# Minibinder substitutions against an Alicyclobacillus cupredoxin domain protein

The target was a cupredoxin domain-containing protein from Alicyclobacillus.

Target sequence: MKRWTIRTLPAALTVGAAFAGVLWPAAPTQAQPQSRTVNVTITDSGFIPNQVLALVNAPITLNITNQGHQVHEFAIPYYRIYTADLQPGQKSTVSFSPWTAGQFDMISDPSGTNQPEFTGKFIVTDQK

Starting binder sequence: GPIEYLNMRPEILDDVRRVGLELAASKHNYTVEDQERLIAEVEAFAAENDVSAEEVLDIVEREMRKNGVVVPPRPGQKPAAKVTNEGVQQ

Predicted starting complex, target first:
């Protein structure tokens, strides 16, 4: 099989003067809904909790911790959320506002073979 | 349900993942312009191998995301989540 070789993407080594010191204009102060925080533990056999509830268009923060003894991942592919492969004890933080109501898989697939070792549900409800 | 990539041969999936990892290792910034160039490469690869260009691009950018690269939304996509991996090197 011919191996795919990418030829057209130069490394863009911008000297990383991100102007983090450049203050953008403060957004007008608005009443902000508080971000809901959920702690998700990854074990060697699954997620705890294995179902996470969210509200459409409401910000949520997921604090992910791998408390298992193997490498695991946290991903919600519908929302293009992928953590690094997390070694035992490693953590990740995911913050976003889900835009679609429904039931979506959250998975661990550190092999990248599209055969998750276990799956949970990320459930987004709408409010009337 | 589980992601359905069953129609992609394992050797092609491995090659696509490898390219994603190579790009993640070589890019500090992945811009919209970089994405446009990648899309053209992906379309050529997908046509040559009779696989979905969208699936190939999804896998490449998935590997980039897993390695801490900020991936801009493609036209028509909603903004992605903010993901921060603690204790993991990029």
């Amino acid at each position: 099989m011919k191996r795919w070789t990418i030829r057209t993407l130069p490394a863009a080594l911008t000297v990383g003067a991100a102007f983090a010191g450049v203050l953008w204009p403060a957004a007008p102060t608005q009443a902000q809904p508080q971000s809901r925080t959920v702690n998700v533990t990854i074990t060697d056999s699954g997620f705890i909790p294995n179902q996470v509830l969210a509200l459409v268009n409401a910000p949520i923060t997921l604090n992910i911790t791998n408390q298992g003894h193997q490498v695991h991942e946290f991903a919600i592919p519908y929302y293009r959320i992928y953590t690094a492969d997390l070694q035992p004890g490693q953590k990740s933080t995911v913050s976003f506002s889900p835009w679609t109501a429904g039931q979506f898989d959250m998975i661990s697939d550190p092999s990248g073979t599209n055969q998750p070792e276990f799956t949970g549900k990320f459930i987004v409800t709408d409010q009337k | 349900g589980p992601i359905e990539y069953l129609n992609m041969r394992p050797e092609i999936l491995d090659d696509v993942r490898r390219v994603g990892l190579e790009l993640a290792a070589s890019k500090h910034n992945y811009t919209v312009e970089d994405q446009e160039r990648l899309i053209a490469e992906v379309e050529a690869f997908a046509a040559e191998n009779d696989v979905s260009a969208e699936e190939v691009l999804d896998i490449v950018e998935r590997e980039m995301r897993k390695n801490g690269v900020v991936v801009p939304p493609r036209p028509g996509q909603k903004p992605a989540a903010k993901v921060t991996n603690e204790g993991v090197q990029q």

All structures were computed, and the effects on binding are predictions that no experiment has tested.

## 1. R18K+T84I

R18K+T84I was predicted to be helpful relative to the starting design. In binder helix 1, R18 had hydrogen-bonded to the backbone of target W4 but also lay against the positively charged target R3. K18 made no lasting contact, which may have eased repulsion. In the binder strand, I84 kept the backbone hydrogen bonds to target S92 and T93. Neither substitution could be credited alone. Both were carried forward, making this mutant the reference for comparison.

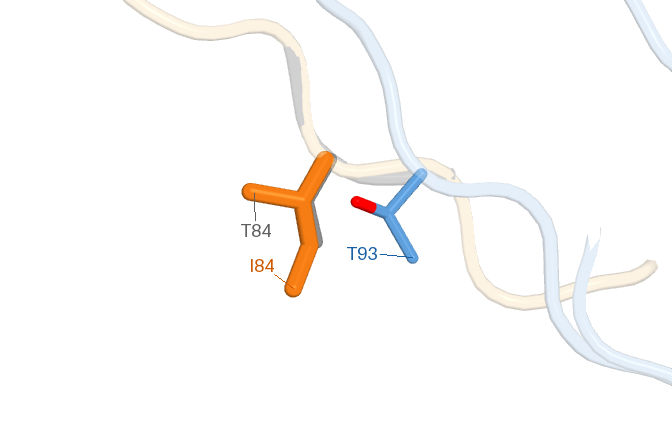
T84I beside target T93, with the old side chain in gray, the new one in orange and the target in blue. Only one of the repeated predictions is pictured each time, with dashes for its possible hydrogen bonds; the discussion ignores those that don't recur across predictions.

## 2. P79Q+N85Q

The prediction for P79Q+N85Q was very harmful, and the mutant could not be placed reliably on the target. Binder loop residue P79 had only grazed target R80 and W99, whereas strand residue N85 had hydrogen-bonded to target S92 and the A84 backbone. A longer amide may have overshot these partners, and removing proline may have loosened the loop.

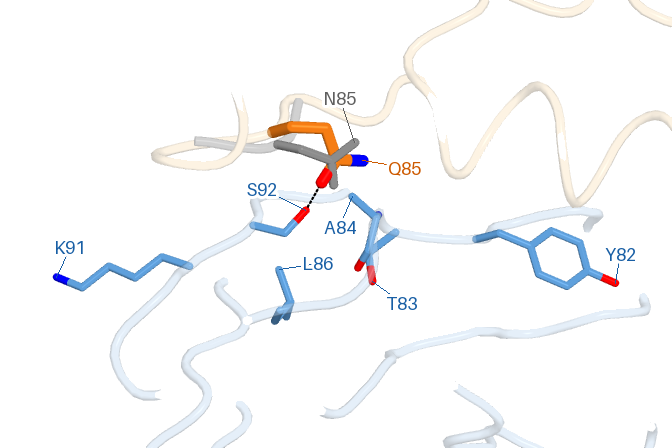
N85Q among target T83, A84, S92 and their neighbors.

## 3. V19L+R62F

V19L+R62F was predicted to be strongly harmful, leaving no dependable model of the complex. In the reference, V19 in helix 1 rested against target W4 and I6. R62 in helix 3 lay against target Y82 and hydrogen-bonded to target N114 and the G112 backbone. A phenylalanine side chain cannot supply those bonds, and leucine may have crowded the site at binder position 19.

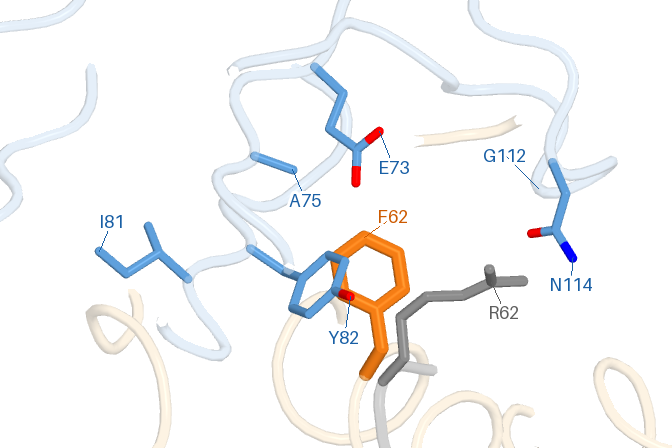
R62F overlaid on the reference pose, near target Y82, G112 and N114.

## 4. D15F+L23M

Together, D15F+L23M were predicted to be very harmful, and the binder's placement became uncertain. Both sites lay in helix 1, where D15 had only brushed target M1 and L23 had touched target I6 and L9. Branched leucine may have suited that nonpolar patch better than flexible methionine. The faint contact at D15 explained little.

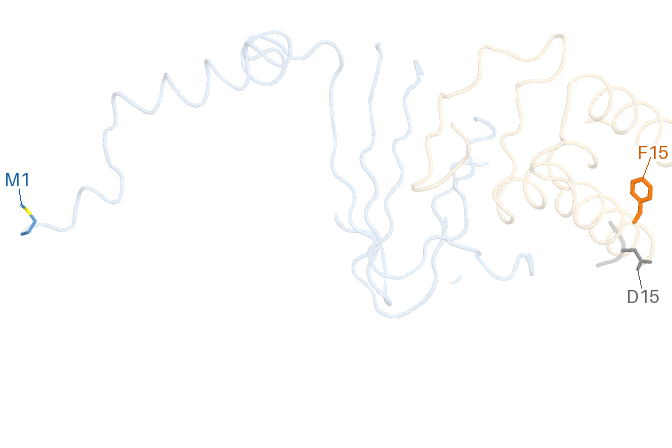
D15F next to target M1.

## 5. V16Y+N49Q

A strongly harmful effect was predicted for V16Y+N49Q. In helix 1, Y16 touched target W4 as valine had. In helix 2, N49 had skimmed target M1 and K2, while Q49 also reached W4. The binder shifted, and its V42 lost contact with that tryptophan, suggesting that larger side chains disturbed the fit around the ring.

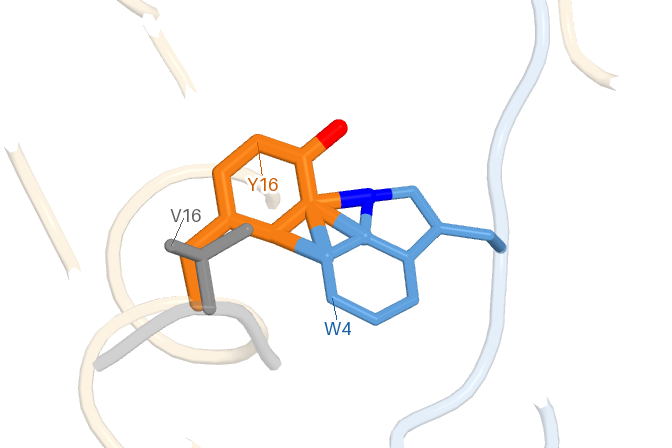
V16Y and target W4, with the reference binder overlaid on the new pose.

## 6. E11K+K82P

E11K+K82P was predicted to be severely harmful, with no trustworthy bound arrangement. E11 in helix 1 had touched target M1, and K82 in the strand had paired its backbone with that of target S95. Proline lacks an amide hydrogen and restricts the backbone, so it plausibly disrupted this pairing, although E11K may also have contributed.

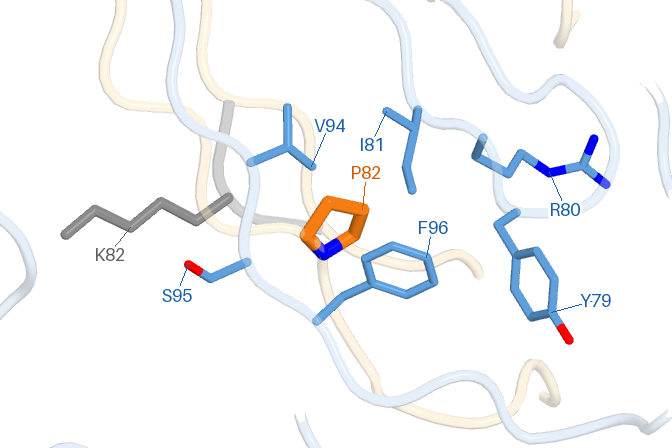
K82P alongside target V94, S95 and F96.

## 7. L13I+R17K

The pair L13I+R17K was predicted to be very harmful. In helix 1, L13 had rested on target T113, whereas I13 only grazed target G112. Binder R17 had touched G112, and K17 instead hydrogen-bonded to the backbone of target S111. Exact side-chain shape may matter along this target loop, but these modest changes did not explain the size of the effect.

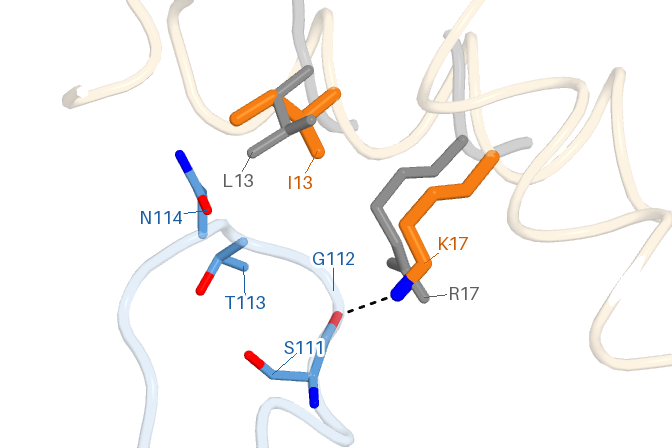
L13I and R17K beside target S111, G112, T113 and N114.

## 8. Y30A+V56L

For Y30A+V56L, the predicted effect was strongly harmful. V56 in helix 3 had touched target W4, a contact that leucine failed to keep, and binder L13 parted from target T113. Neither tyrosine nor alanine at binder loop position 30 steadily engaged the target, so any effect there was probably indirect, perhaps through the binder's fold.

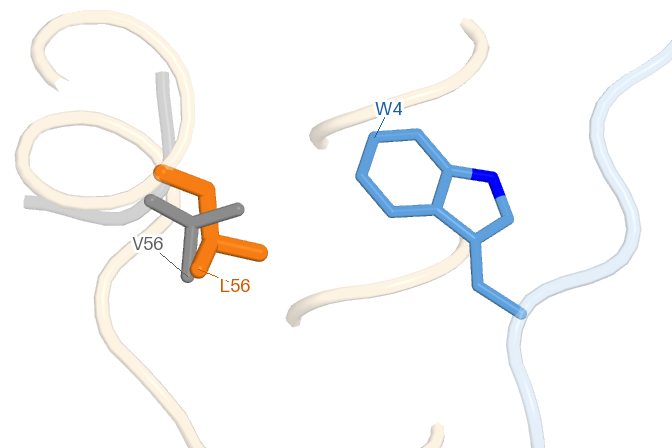
V56L with target W4.

## 9. V19A+K82E

V19A+K82E was predicted to be harmful. A19 in helix 1 still reached target W4 and I6, and E82 preserved the strand's backbone pairing with target S95. Elsewhere, binder E11 and I12 lost target M1, and binder E48 no longer lay against target K2. Alanine's smaller surface may have loosened the hold on this segment, though the charge reversal in the strand could also have mattered.

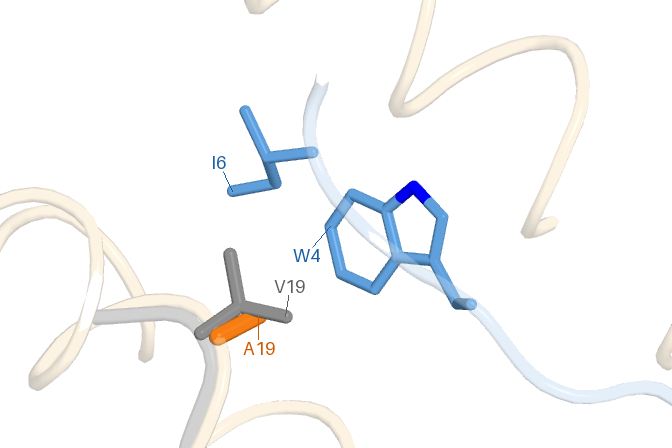
V19A beside target W4 and I6.

## 10. I12Q+A80I

Combining I12Q+A80I was predicted to be very harmful, and no convincing complex emerged. I12 in helix 1 had contacted target M1, while binder loop residue A80 had scarcely reached target R80. Polar glutamine may have been a poorer partner for methionine, and isoleucine may have been too bulky just ahead of the strand.

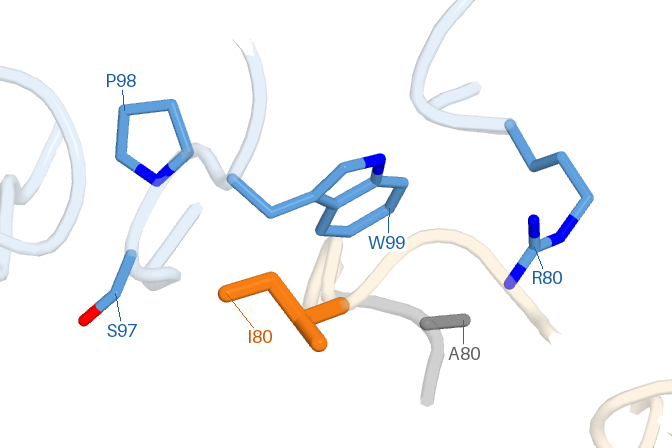
A80I overlaid on the reference pose, near target R80, S97, P98 and W99.

## 11. Y5R+K78A

A harmful effect was predicted for Y5R+K78A, both in binder loops. Y5 had hydrogen-bonded to target D105 and leaned on target I107 and P116, but arginine found no stable partner. A78 still touched target W99 but lacked the backbone hydrogen bond to target R80. Either loss could have contributed, as could the lost contacts with target M1 and K2.

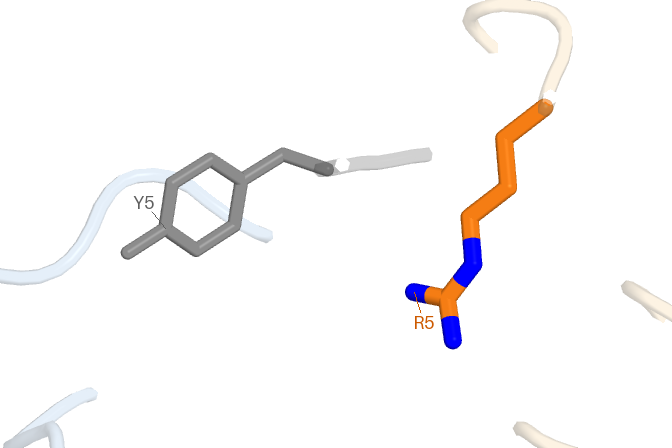
Y5R, with the reference binder overlaid on the new pose.

## 12. L13D+I84K

L13D+I84K was predicted to be severely harmful and left the binding mode unresolved. Aspartate put a charge in helix 1 where leucine had met target T113, probably a poor substitute for nonpolar surface. Binder I84 had bonded to target S92 and T93 through its backbone, so its contacts offered no clear reason against lysine.

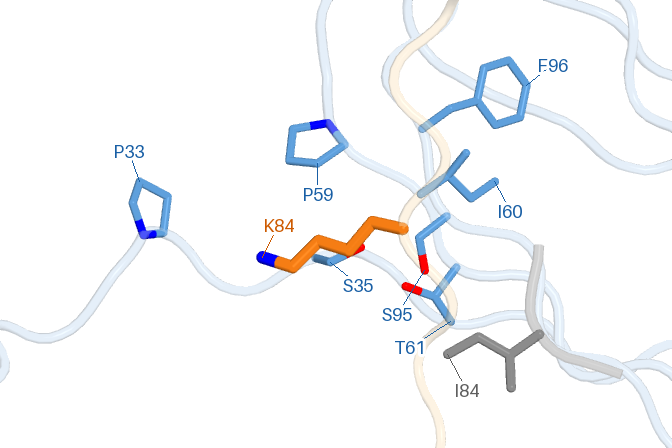
I84K overlaid on the reference pose, with target residues including P59, I60, T61 and S95.

## 13. D34Q+F45Q

The helix 2 substitutions D34Q+F45Q were predicted to be very harmful. Q34 retained the contact with target L9. Q45 still touched target W4 and added a hydrogen bond to the target T5 backbone. However, the binder moved, separating its I12 from target M1 and its L23 from target L9. The new bond apparently did not compensate for these losses and the missing aromatic ring.

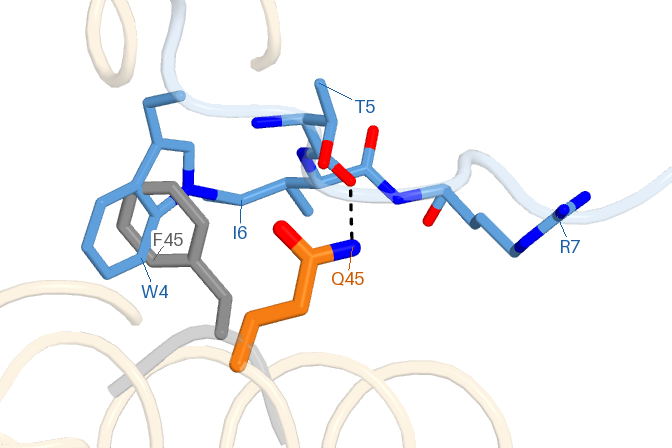
F45Q near target W4, T5, I6 and R7, with the reference binder overlaid on the new pose.

## 14. L23E+K82Y

With L23E+K82Y, the prediction was strongly harmful and the binder had no reliable position. Glutamate introduced a charge where helix 1 had met the nonpolar target I6 and L9, a likely mismatch. Binder K82 had paired with target S95 through its backbone, leaving tyrosine's role unexplained.

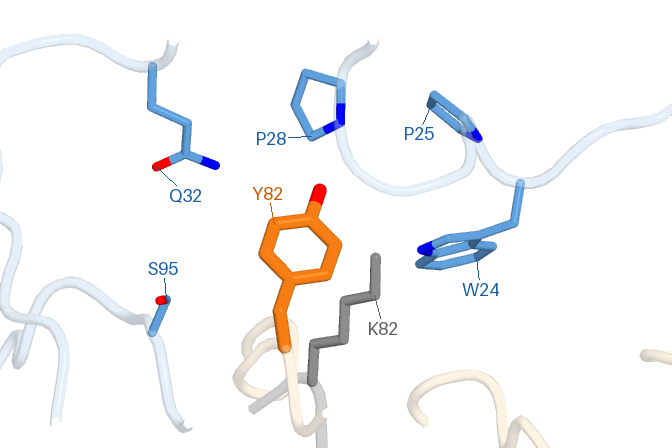
K82Y with target W24, P25, P28, Q32 and S95.

## 15. Y5W+I12T

Y5W+I12T was predicted to be very harmful. Tryptophan in the binder loop kept none of tyrosine's contacts with target D105, I107 and P116, and T12 in helix 1 lost target M1. The binder shifted, its L13 and V19 disengaged, and its R62 gained a salt bridge to target D109. The original tyrosine and isoleucine may have helped position helix 1.

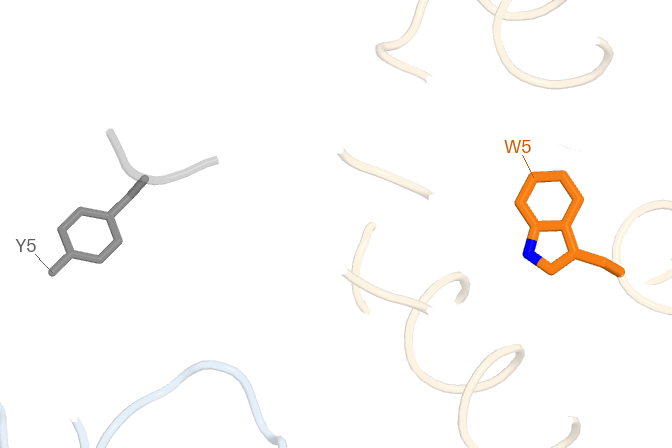
Y5W, with the reference binder overlaid on the new pose.

## 16. R17T+A81Y

A severely harmful effect was predicted for R17T+A81Y, which could not be positioned with confidence. R17 in helix 1 had reached target G112, and binder loop residue A81 had nestled against target I81 and F96. Threonine may have been too short for the first site, and tyrosine too large for the second.

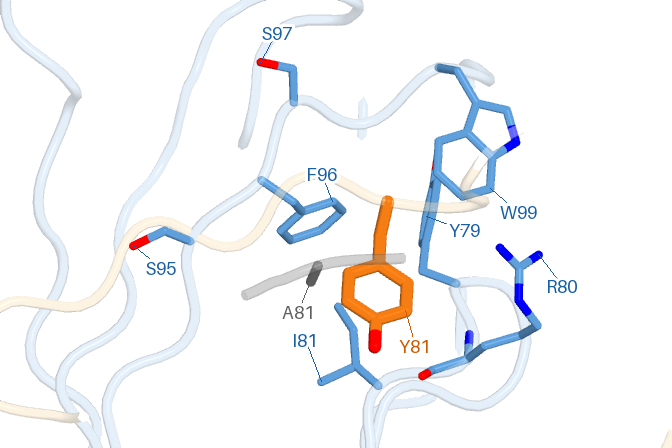
A81Y overlaid on the reference pose, near target I81, F96 and W99.

## 17. G1S+R65L

G1S+R65L was predicted to be helpful. In helix 3, R65 had sat against the like-charged target R80, whereas L65 met target Y82. This plausibly exchanged repulsion for a nonpolar contact, although binder R74 now approached target R80. At the binder's N-terminus, G1 had grazed target Q103 and S1 made no persistent contact. The substitutions were not tested separately, and both entered the new reference.

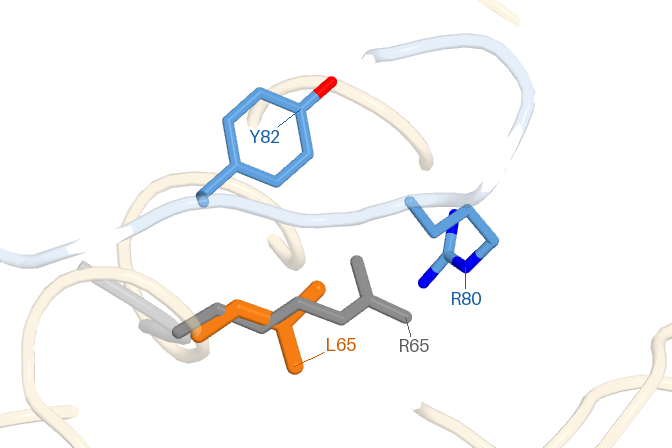
R65L beside target R80 and Y82.

## The best design and what the target favors

The best design carried G1S+R18K+R65L+T84I. It was predicted to be far better than the start, with a confidently modeled interface.

Final binder sequence: SPIEYLNMRPEILDDVRKVGLELAASKHNYTVEDQERLIAEVEAFAAENDVSAEEVLDIVEREMLKNGVVVPPRPGQKPAAKVINEGVQQ

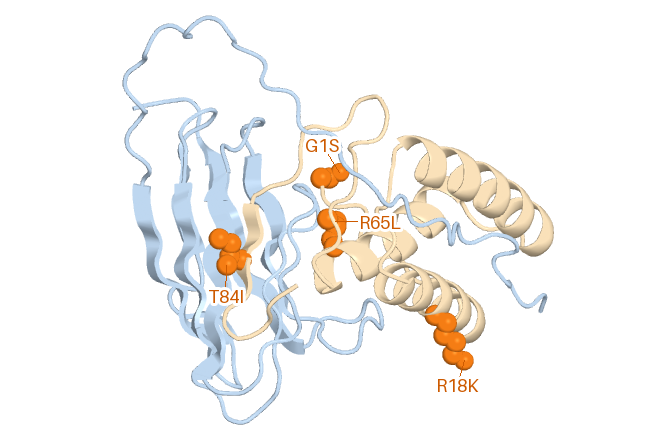
The final complex, with the target in pale blue, the binder in pale orange and the substituted side chains as orange spheres.

The predictions favored a close-fitting nonpolar surround for target W4, supplied by binder V16, V19, L38, V42, F45, V56 and V60, with binder I12 on target M1 and binder L23 on target L9. They also favored backbone pairing of binder positions 82, 84 and 86 with the target K91–S95 strand, supported by a small A81 and the short amide of N85 on the binder.

Binder Y5, L13, R17 and R62 met the target S111–N114 loop, with the arginines providing reach and hydrogen bonds. Positive charge suited binder K66, which formed salt bridges with target E73 and D85 but was never varied. Nonpolar leucine appeared to suit binder position 65, beside target Y82.

Because substitutions came in pairs, rules for single positions remain inferences. The predictions argued against arginine pressed against target R3 or R80, resized or polar side chains around target W4, acidic residues at binder 13 and 23, bulk at binder 80 and 81, and proline in the pairing strand.